Engineer: The target is a PadR-like family transcriptional regulator from Kineococcus radiotolerans: MDGVRSGEWQRGVLATCALAVLADGETHGYAIAQRLQAAGIGAVRGGALYPVLNKLEQDGLLTSTWQEGTAGPGRKVFRLTASGRERTQQVRDGWPAFAAAVAGVLGVRLETPVTVDEGER

The starting design is a 66-residue minibinder: MSRAELKRIIRRAAFNIERQLFAFLRRAARERGGDDDDDDEDVEEAAEIMTPQMFALYDLLDALDQ

Computed backbone of the complex, before any changes:
């Protein structure tokens, strides 16, 4: 996506995306970065992600614990609090209208995937 | 050196970096006034110094678990 890639866009949604990843299950920060990159958000640098995770925890939306391993202490694992789950649901409920509004302002249409039976269209 | 010993050394190194990273982030938030964090870009730049090594160590641990 050479024409639309922007670090500014990523910064605007990083907290929202981190919450959404954690809504699917607790995990550690590196796994969050990997999932967001695989989803096409763009390269997620640890220097951008970890301050966001810290802020979300300060705000009471996440908690964390150190994972215990057989070889000693493990990674810091994050999970949503009740407030974090509520916030995530609020964002999920409102996102389609927000995305449509942004697309409208930009003068663009959100794409729908082509199906196998659309070959003559 | 055994695979188990190698993993233990790498895990401790990664844990130490991650622990120091979060100690830094908490301290930086307090020093910026606790109630206002409008200079997050400076914190991000400093944290970017610490995270690449941590990620590399976690990649190595994941490879050793295979």
């Amino acid at each position: 996506m050479d024409g639309v890639r922007s670090g500014e866009w990523q910064r605007g949604v990083l907290a929202t995306c981190a919450l959404a990843v954690l809504a699917d299950g607790e995990t550690h920060g590196y796994a969050i970065a990997q999932r967001l990159q695989a989803a096409g958000i763009g390269a997620v640098r640890g220097g951008a992600l970890y301050p966001v995770l810290n802020k979300l925890e300060q705000d009471g939306l996440l908690t964390s614990t150190w994972q215990e391993g057989t070889a000693g202490p493990g990674r810091k694992v994050f999970r949503l609090t009740a407030s974090g789950r509520e916030r995530t649901q609020q964002v999920r409920d409102g996102w389609p209208a927000f995305a449509a509004a942004v697309a409208g302002v930009l003068g663009v249409r959100l794409e729908t995937p082509v199906t196998v039976d659309e070959g003559e269209r | 050196m055994s695979r188990a010993e190698l993993k233990r050394i790498i895990r401790r190194a990664a844990f130490n970096i991650e622990r120091q990273l979060f100690a830094f982030l908490r301290r930086a938030a307090r020093e910026r006034g606790g109630d206002d964090d409008d200079d997050d870009e400076d914190v991000e730049e400093a944290a970017e110094i610490m995270t690449p090594q941590m990620f590399a160590l976690y990649d190595l641990l994941d490879a050793l678990d295979q």

How does it sit?

Analyst: All structures and binding outcomes here are predictions, with no measurements behind them. Two binder helices meet the target. On helix 1, Phe15 and Glu18 lie against the target's Trp66, while Leu21, Phe22 and Leu25 gather around its Tyr50. On helix 2, Ala47 and Thr51 cover the target's Gly46 and Gly47, and Phe55, Tyr58 and Asp59 meet its Tyr30. The binder's Glu44, Glu48 and Asp62 form salt bridges with the target's Arg11, Arg45 and Arg75, respectively. Each mutant is compared with the parent, the best design so far.

Engineer: Is R26S+A47M likely to make the binder stickier toward the target?

Analyst: No, likely less sticky. Ser26 removes a positive charge near the target's Lys76, and Met47 still touches the target's Gly47 and Pro51, but the binder's Asp62 loses its salt bridge. Methionine may be too bulky here, though its effect is not isolated.

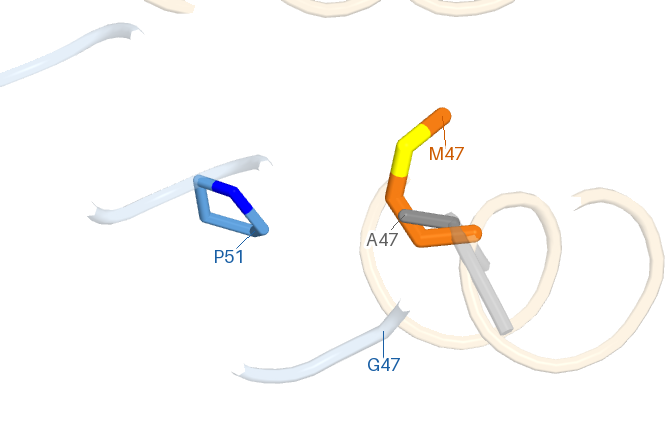
A47M beside target Gly47 and Pro51, with the old side chain gray, the new one orange and target residues blue. In every panel, a dashed line is a polar contact in that particular model; the text follows the consensus of the predictions, so the two can differ.

Engineer: Does E18Q+L21Y render the binder less effective at binding the target?

Analyst: Yes, it is predicted to be far less effective. In the parent, Glu18 hydrogen-bonds to the target's Lys76 backbone and Leu21 rests against the target's Tyr50. The mutant cannot be placed reliably, so its contacts offer no explanation.

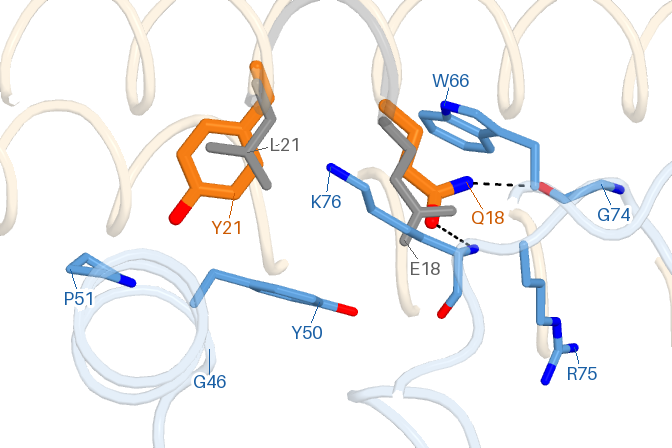
E18Q+L21Y with target residues including Tyr50, Trp66 and Lys76.

Engineer: Is this binder improved by L25F+R26K+F55M?

Analyst: It appears not; predicted binding worsens sharply. Phe25 keeps leucine's partners and Lys26 has no stable contact, while Met55 loses the target's Gly46. The salt bridge to the target's Arg11 also goes, suggesting that the reshaped side chains disturb how helix 2 sits.

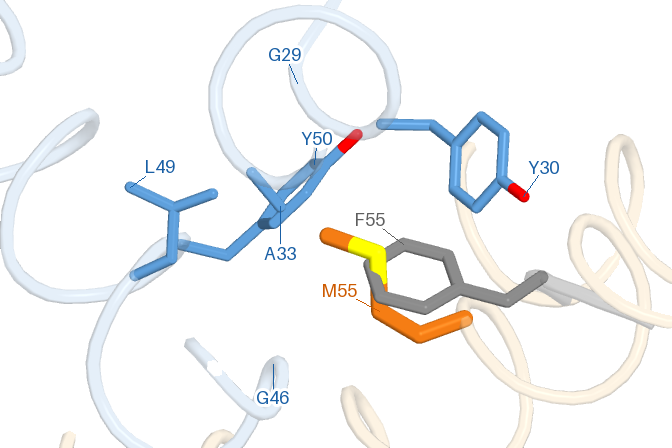
F55M with target residues including Tyr30, Gly46 and Tyr50.

Engineer: Is A47V+E48M likely to make the binder stickier?

Analyst: No, it is expected to be much less sticky. Val47 retains alanine's contacts. Glu48, however, pairs with the target's Arg45 and hydrogen-bonds to its Gly47 backbone, whereas Met48 only grazes that glycine. Losing the carboxylate is a plausible cause, though valine's bulk may contribute.

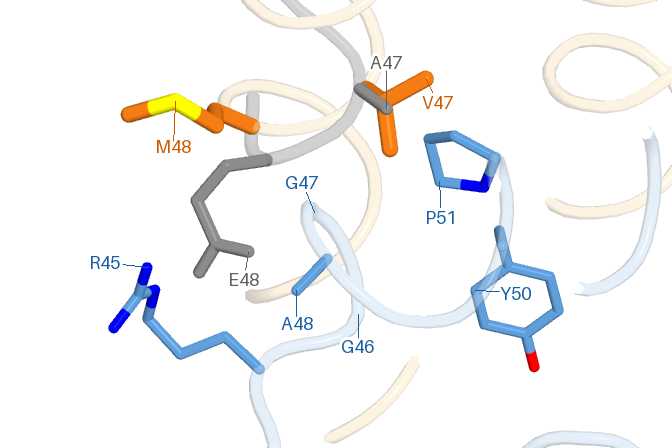
A47V+E48M with target residues including Arg45, Gly47 and Pro51.

Engineer: Does L25M+R26S+F55L make it less effective?

Analyst: Yes, far less effective in the predictions. Met25 keeps the same neighbours, and Ser26 finds no lasting partner. Leu55 still meets the target's Tyr30 but trades its Gly46 and Tyr50 for its Arg45. An aromatic ring may span the two tyrosines better.

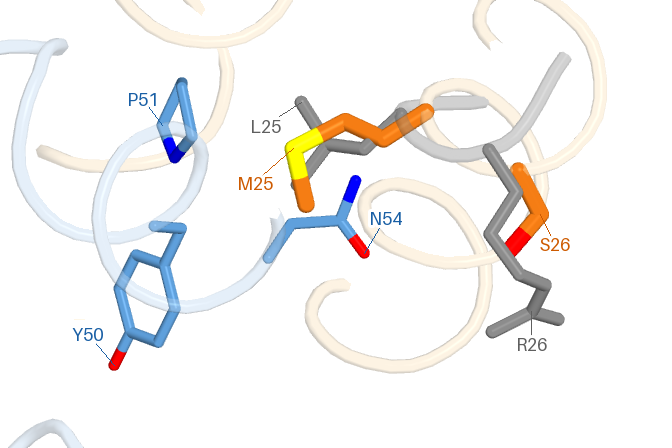
L25M+R26S with target Tyr50, Pro51 and Asn54.

Engineer: Is the binder improved by E18V+R26K?

Analyst: It appears not; computed binding is far worse, with no dependable placement. Lys26 preserves the positive charge, but valine's side chain cannot make Glu18's hydrogen bond to the target's Lys76 backbone, which may matter more.

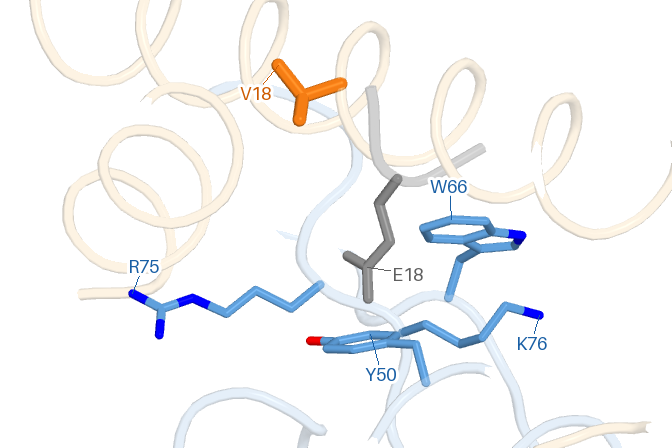
E18V overlaid on the parent's pose, with target Tyr50, Trp66, Arg75 and Lys76.

Engineer: Is D37N+M54Q likely to make it stickier?

Analyst: No, the prediction is much weaker binding, and the binder's position is uncertain. The parent's Asp37 has no regular partner on the target, while Met54 lies against the target's Tyr50. A polar amide may cover that ring poorly.

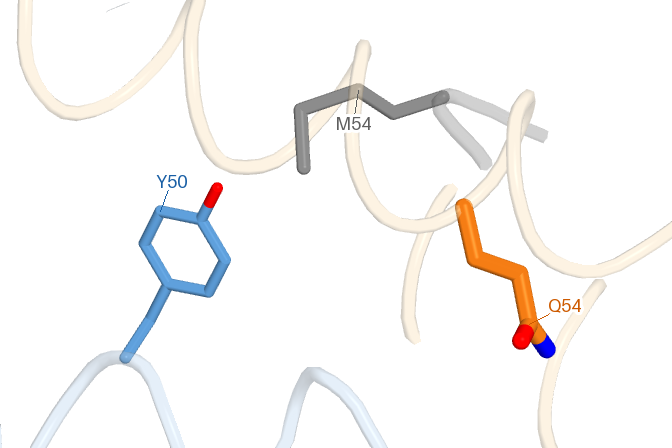
M54Q beside target Tyr50.

Engineer: Does L21D+M54V render it less effective?

Analyst: Yes, it is modelled as less effective. Both original side chains nestle against the target's Tyr50, and both replacements only brush it. The binder's Glu18 gains a hydrogen bond to that tyrosine, apparently too little to offset the lost hydrophobic cover.

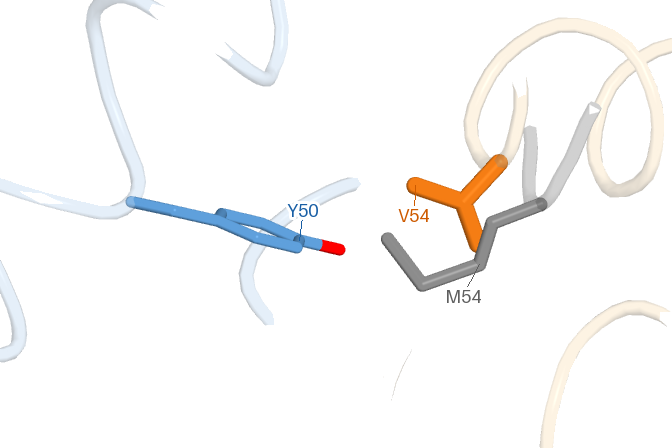
M54V beside target Tyr50.

Engineer: Does F15M+T51I+M54G improve it?

Analyst: It appears not; predicted binding falls steeply, and no trustworthy arrangement emerges. The substitutions remove the ring facing the target's Trp66 and Pro73, the hydroxyl suited to its Gly47 backbone, and a side chain covering its Tyr50. Any of these could matter.

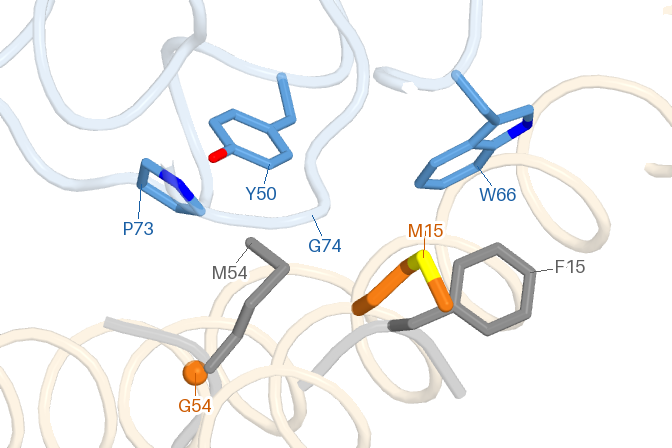
F15M+M54G with target Tyr50, Trp66, Pro73 and Gly74.

Engineer: Is E44Y+E48W likely to make it stickier?

Analyst: No, it is expected to be far less sticky. Tyr44 touches the target's Gly47 and Trp48 leans on the target's Arg45, but both glutamate salt bridges disappear, as does that of the binder's Asp62. Aromatic bulk seems a poor replacement for charge pairing here.

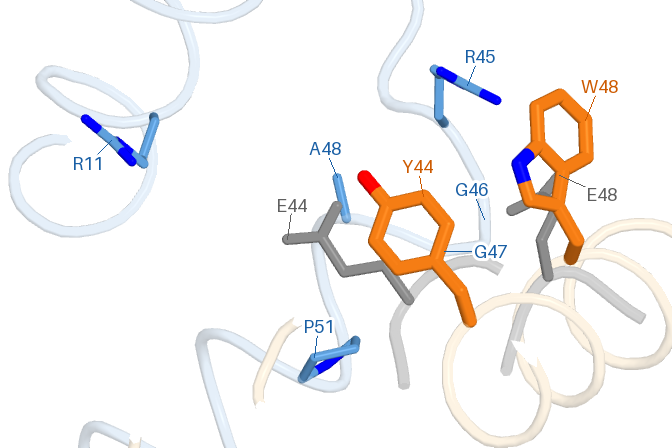
E44Y+E48W with target residues including Arg11, Arg45 and Gly47.

Engineer: Does F15L+D59L leave it less effective?

Analyst: Yes, far less effective by prediction, with no clear binding position. Leu15 lacks the ring that meets the target's Trp66 and Pro73, and the Leu59 side chain cannot hydrogen-bond to the target's Tyr30. Either loss could be responsible.

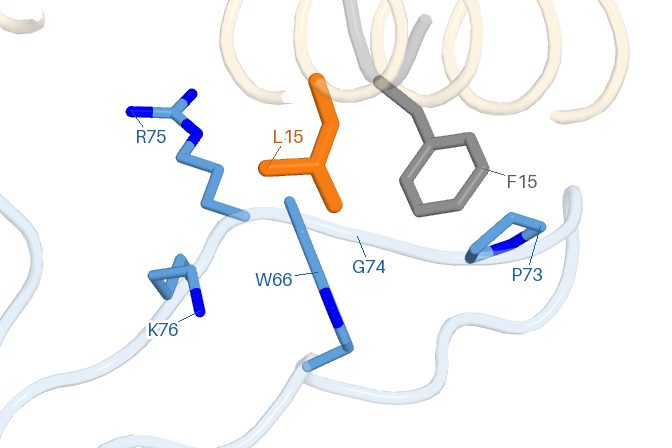
F15L overlaid on the parent's pose, with target residues including Trp66 and Pro73.

Engineer: Is it improved by V43L+T51D+Y58W?

Analyst: It appears not; modelled binding is much worse and the complex is uncertain. Larger side chains replace those facing the target's Pro51, Tyr30 and Arg75. Asp51 also brings a charge to the close approach at the target's Gly46 and Gly47, where burial could be costly.

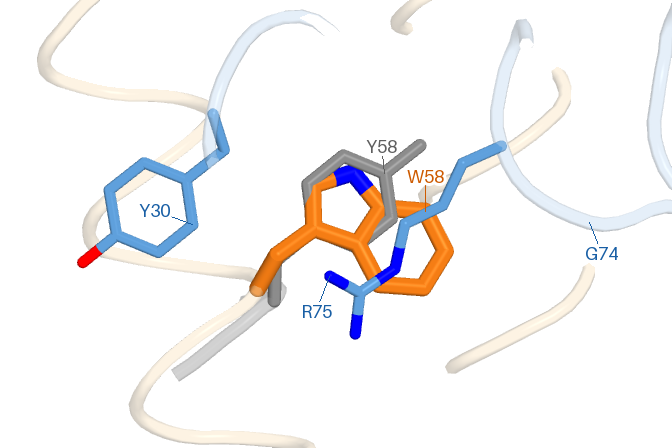
Y58W overlaid on the parent's pose, with target Tyr30, Gly74 and Arg75.

Engineer: Is F22R+A29V+A47D likely to make it stickier?

Analyst: No, it is predicted to be far less sticky, without a reliable fit. The parent's Ala29 is peripheral, but Phe22 sits among the target's Tyr50, Lys76 and Phe78, and Ala47 against the target's Gly47 and Pro51. Charges probably suit neither site, although the effects cannot be separated.

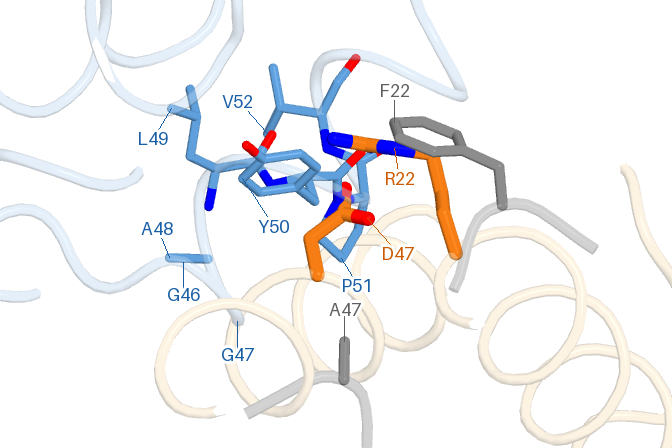
F22R+A47D overlaid on the parent's pose, with target residues including Gly47, Tyr50 and Pro51.

Engineer: Does R11E+F15W+D37E render it less effective?

Analyst: No, it is predicted to be more effective, and this mutant becomes the parent. Where the binder's Arg11 touches the target's Ala71, Glu11 meets Gly69 and Thr70 in the same target loop, hydrogen-bonding to the threonine's side chain and backbone. Trp15 offers the target's Trp66 and Pro73 a broader ring, while Glu37 makes no lasting contact. The new bonds, the larger ring or both may help.

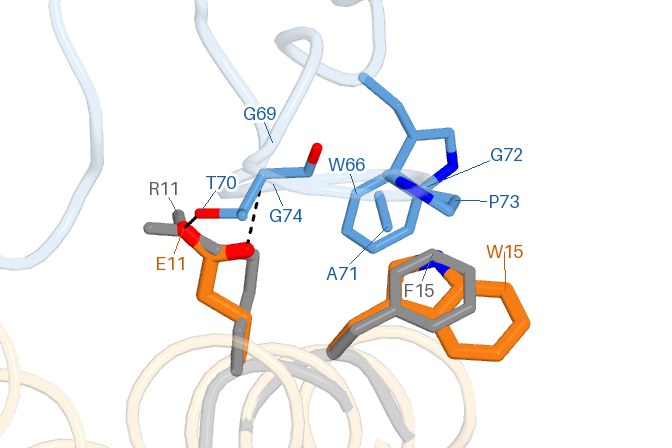
R11E+F15W with target residues including Trp66, Gly69, Thr70 and Pro73.

Engineer: Is this parent improved by E48M+Y58F+D59N?

Analyst: It appears not; computed binding worsens greatly, and the placement is unreliable. Met48 cannot form the salt bridge to the target's Arg45, and the other substitutions remove a hydroxyl and a charge near its Tyr30. Every mutant so far lacking the binder's Glu48 fares badly, though none changes it alone.

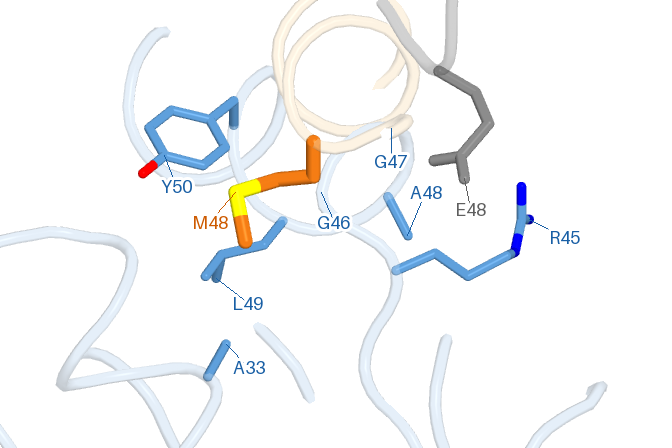
E48M overlaid on the parent's pose, with target residues including Arg45 and Gly47.

Engineer: Is R26A+A29E likely to make it stickier?

Analyst: Yes, it is expected to be stickier, and both substitutions are carried forward. Ala26 removes the like charge near the target's Lys76, and Glu29 hydrogen-bonds to the target's Gln58, which alanine scarcely reaches. Trp15 gains the target's Gly69 and Gly74, while Glu11 loosens its hold on that loop. Reduced repulsion may help, but the mutants containing R26S do worse, so removing that charge guarantees nothing.

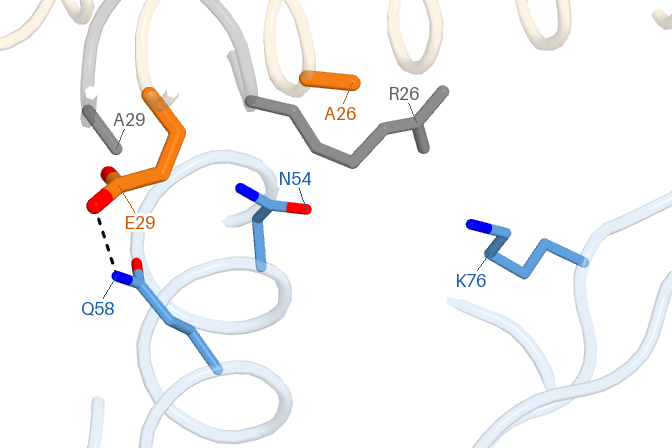
R26A+A29E with target Asn54, Gln58 and Lys76.

Engineer: Does E18Y+M54L+D59A make it less effective?

Analyst: Yes, less effective in the predictions, so the parent stays. Tyr18 touches the target's Tyr50, Trp66 and Lys76 but lacks glutamate's backbone hydrogen bond. Leu54 still meets the target's Tyr50, and Ala59 touches the target's Tyr30 without aspartate's hydrogen bonds. Contact alone seems not to replace those polar links.

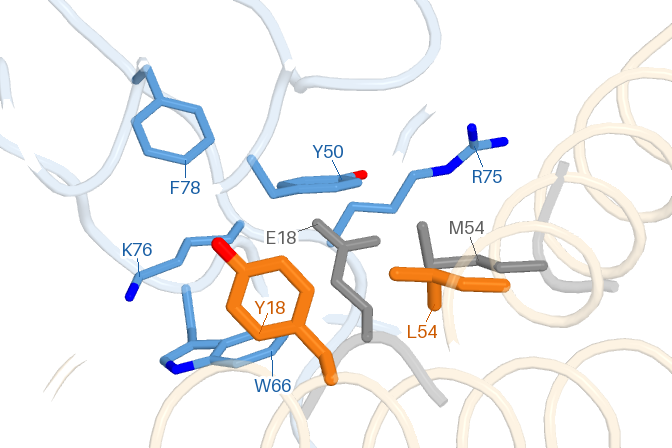
E18Y+M54L with target residues including Tyr50, Trp66 and Lys76.

Engineer: Which design comes out best overall?

Analyst: The one carrying R11E+F15W+R26A+A29E+D37E. It is predicted to bind better than the start, with a confidently modelled interface. Its sequence is: MSRAELKRIIERAAWNIERQLFAFLARAERERGGDDEDDDEDVEEAAEIMTPQMFALYDLLDALDQ

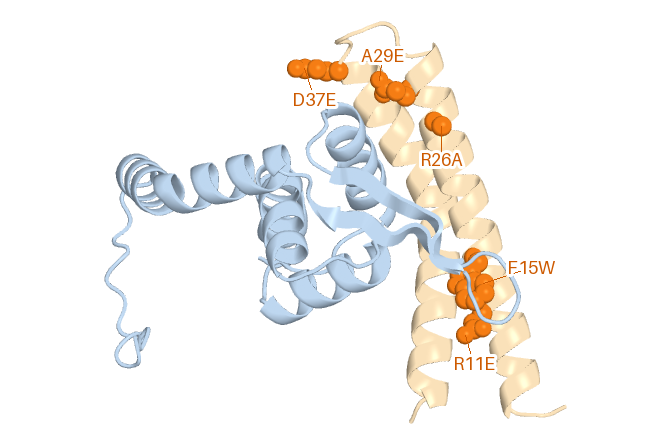
The final complex, with the target pale blue, the binder pale orange and side chains that differ from the start as orange spheres.

Engineer: What does this target want from a binder?

Analyst: The predictions favor hydrophobic cover for the target's Tyr50, supplied by the binder's Leu21, Phe22, Leu25, Met54 and Phe55. Against the target's Gly46 and Gly47, they favor compact binder residues: Ala47 and the hydrogen-bonding Thr51.

Around that core, they favor acids with specific partners. The binder's Glu44 and Glu48 pair with the target's Arg11 and Arg45, while the binder's Glu18, Glu29 and Asp59 hydrogen-bond to the target's Lys76 backbone, Gln58 and Tyr30, respectively. The favored design also has an aromatic Trp15 against the target's loop, Tyr58 and Asp62 beside the target's Tyr30, and a neutral residue at binder position 26.

They disfavor putting charges in the core, shrinking its side chains, or trading the partnered acids for hydrophobic residues. Because every mutant combines substitutions, each preference at a single position remains an inference.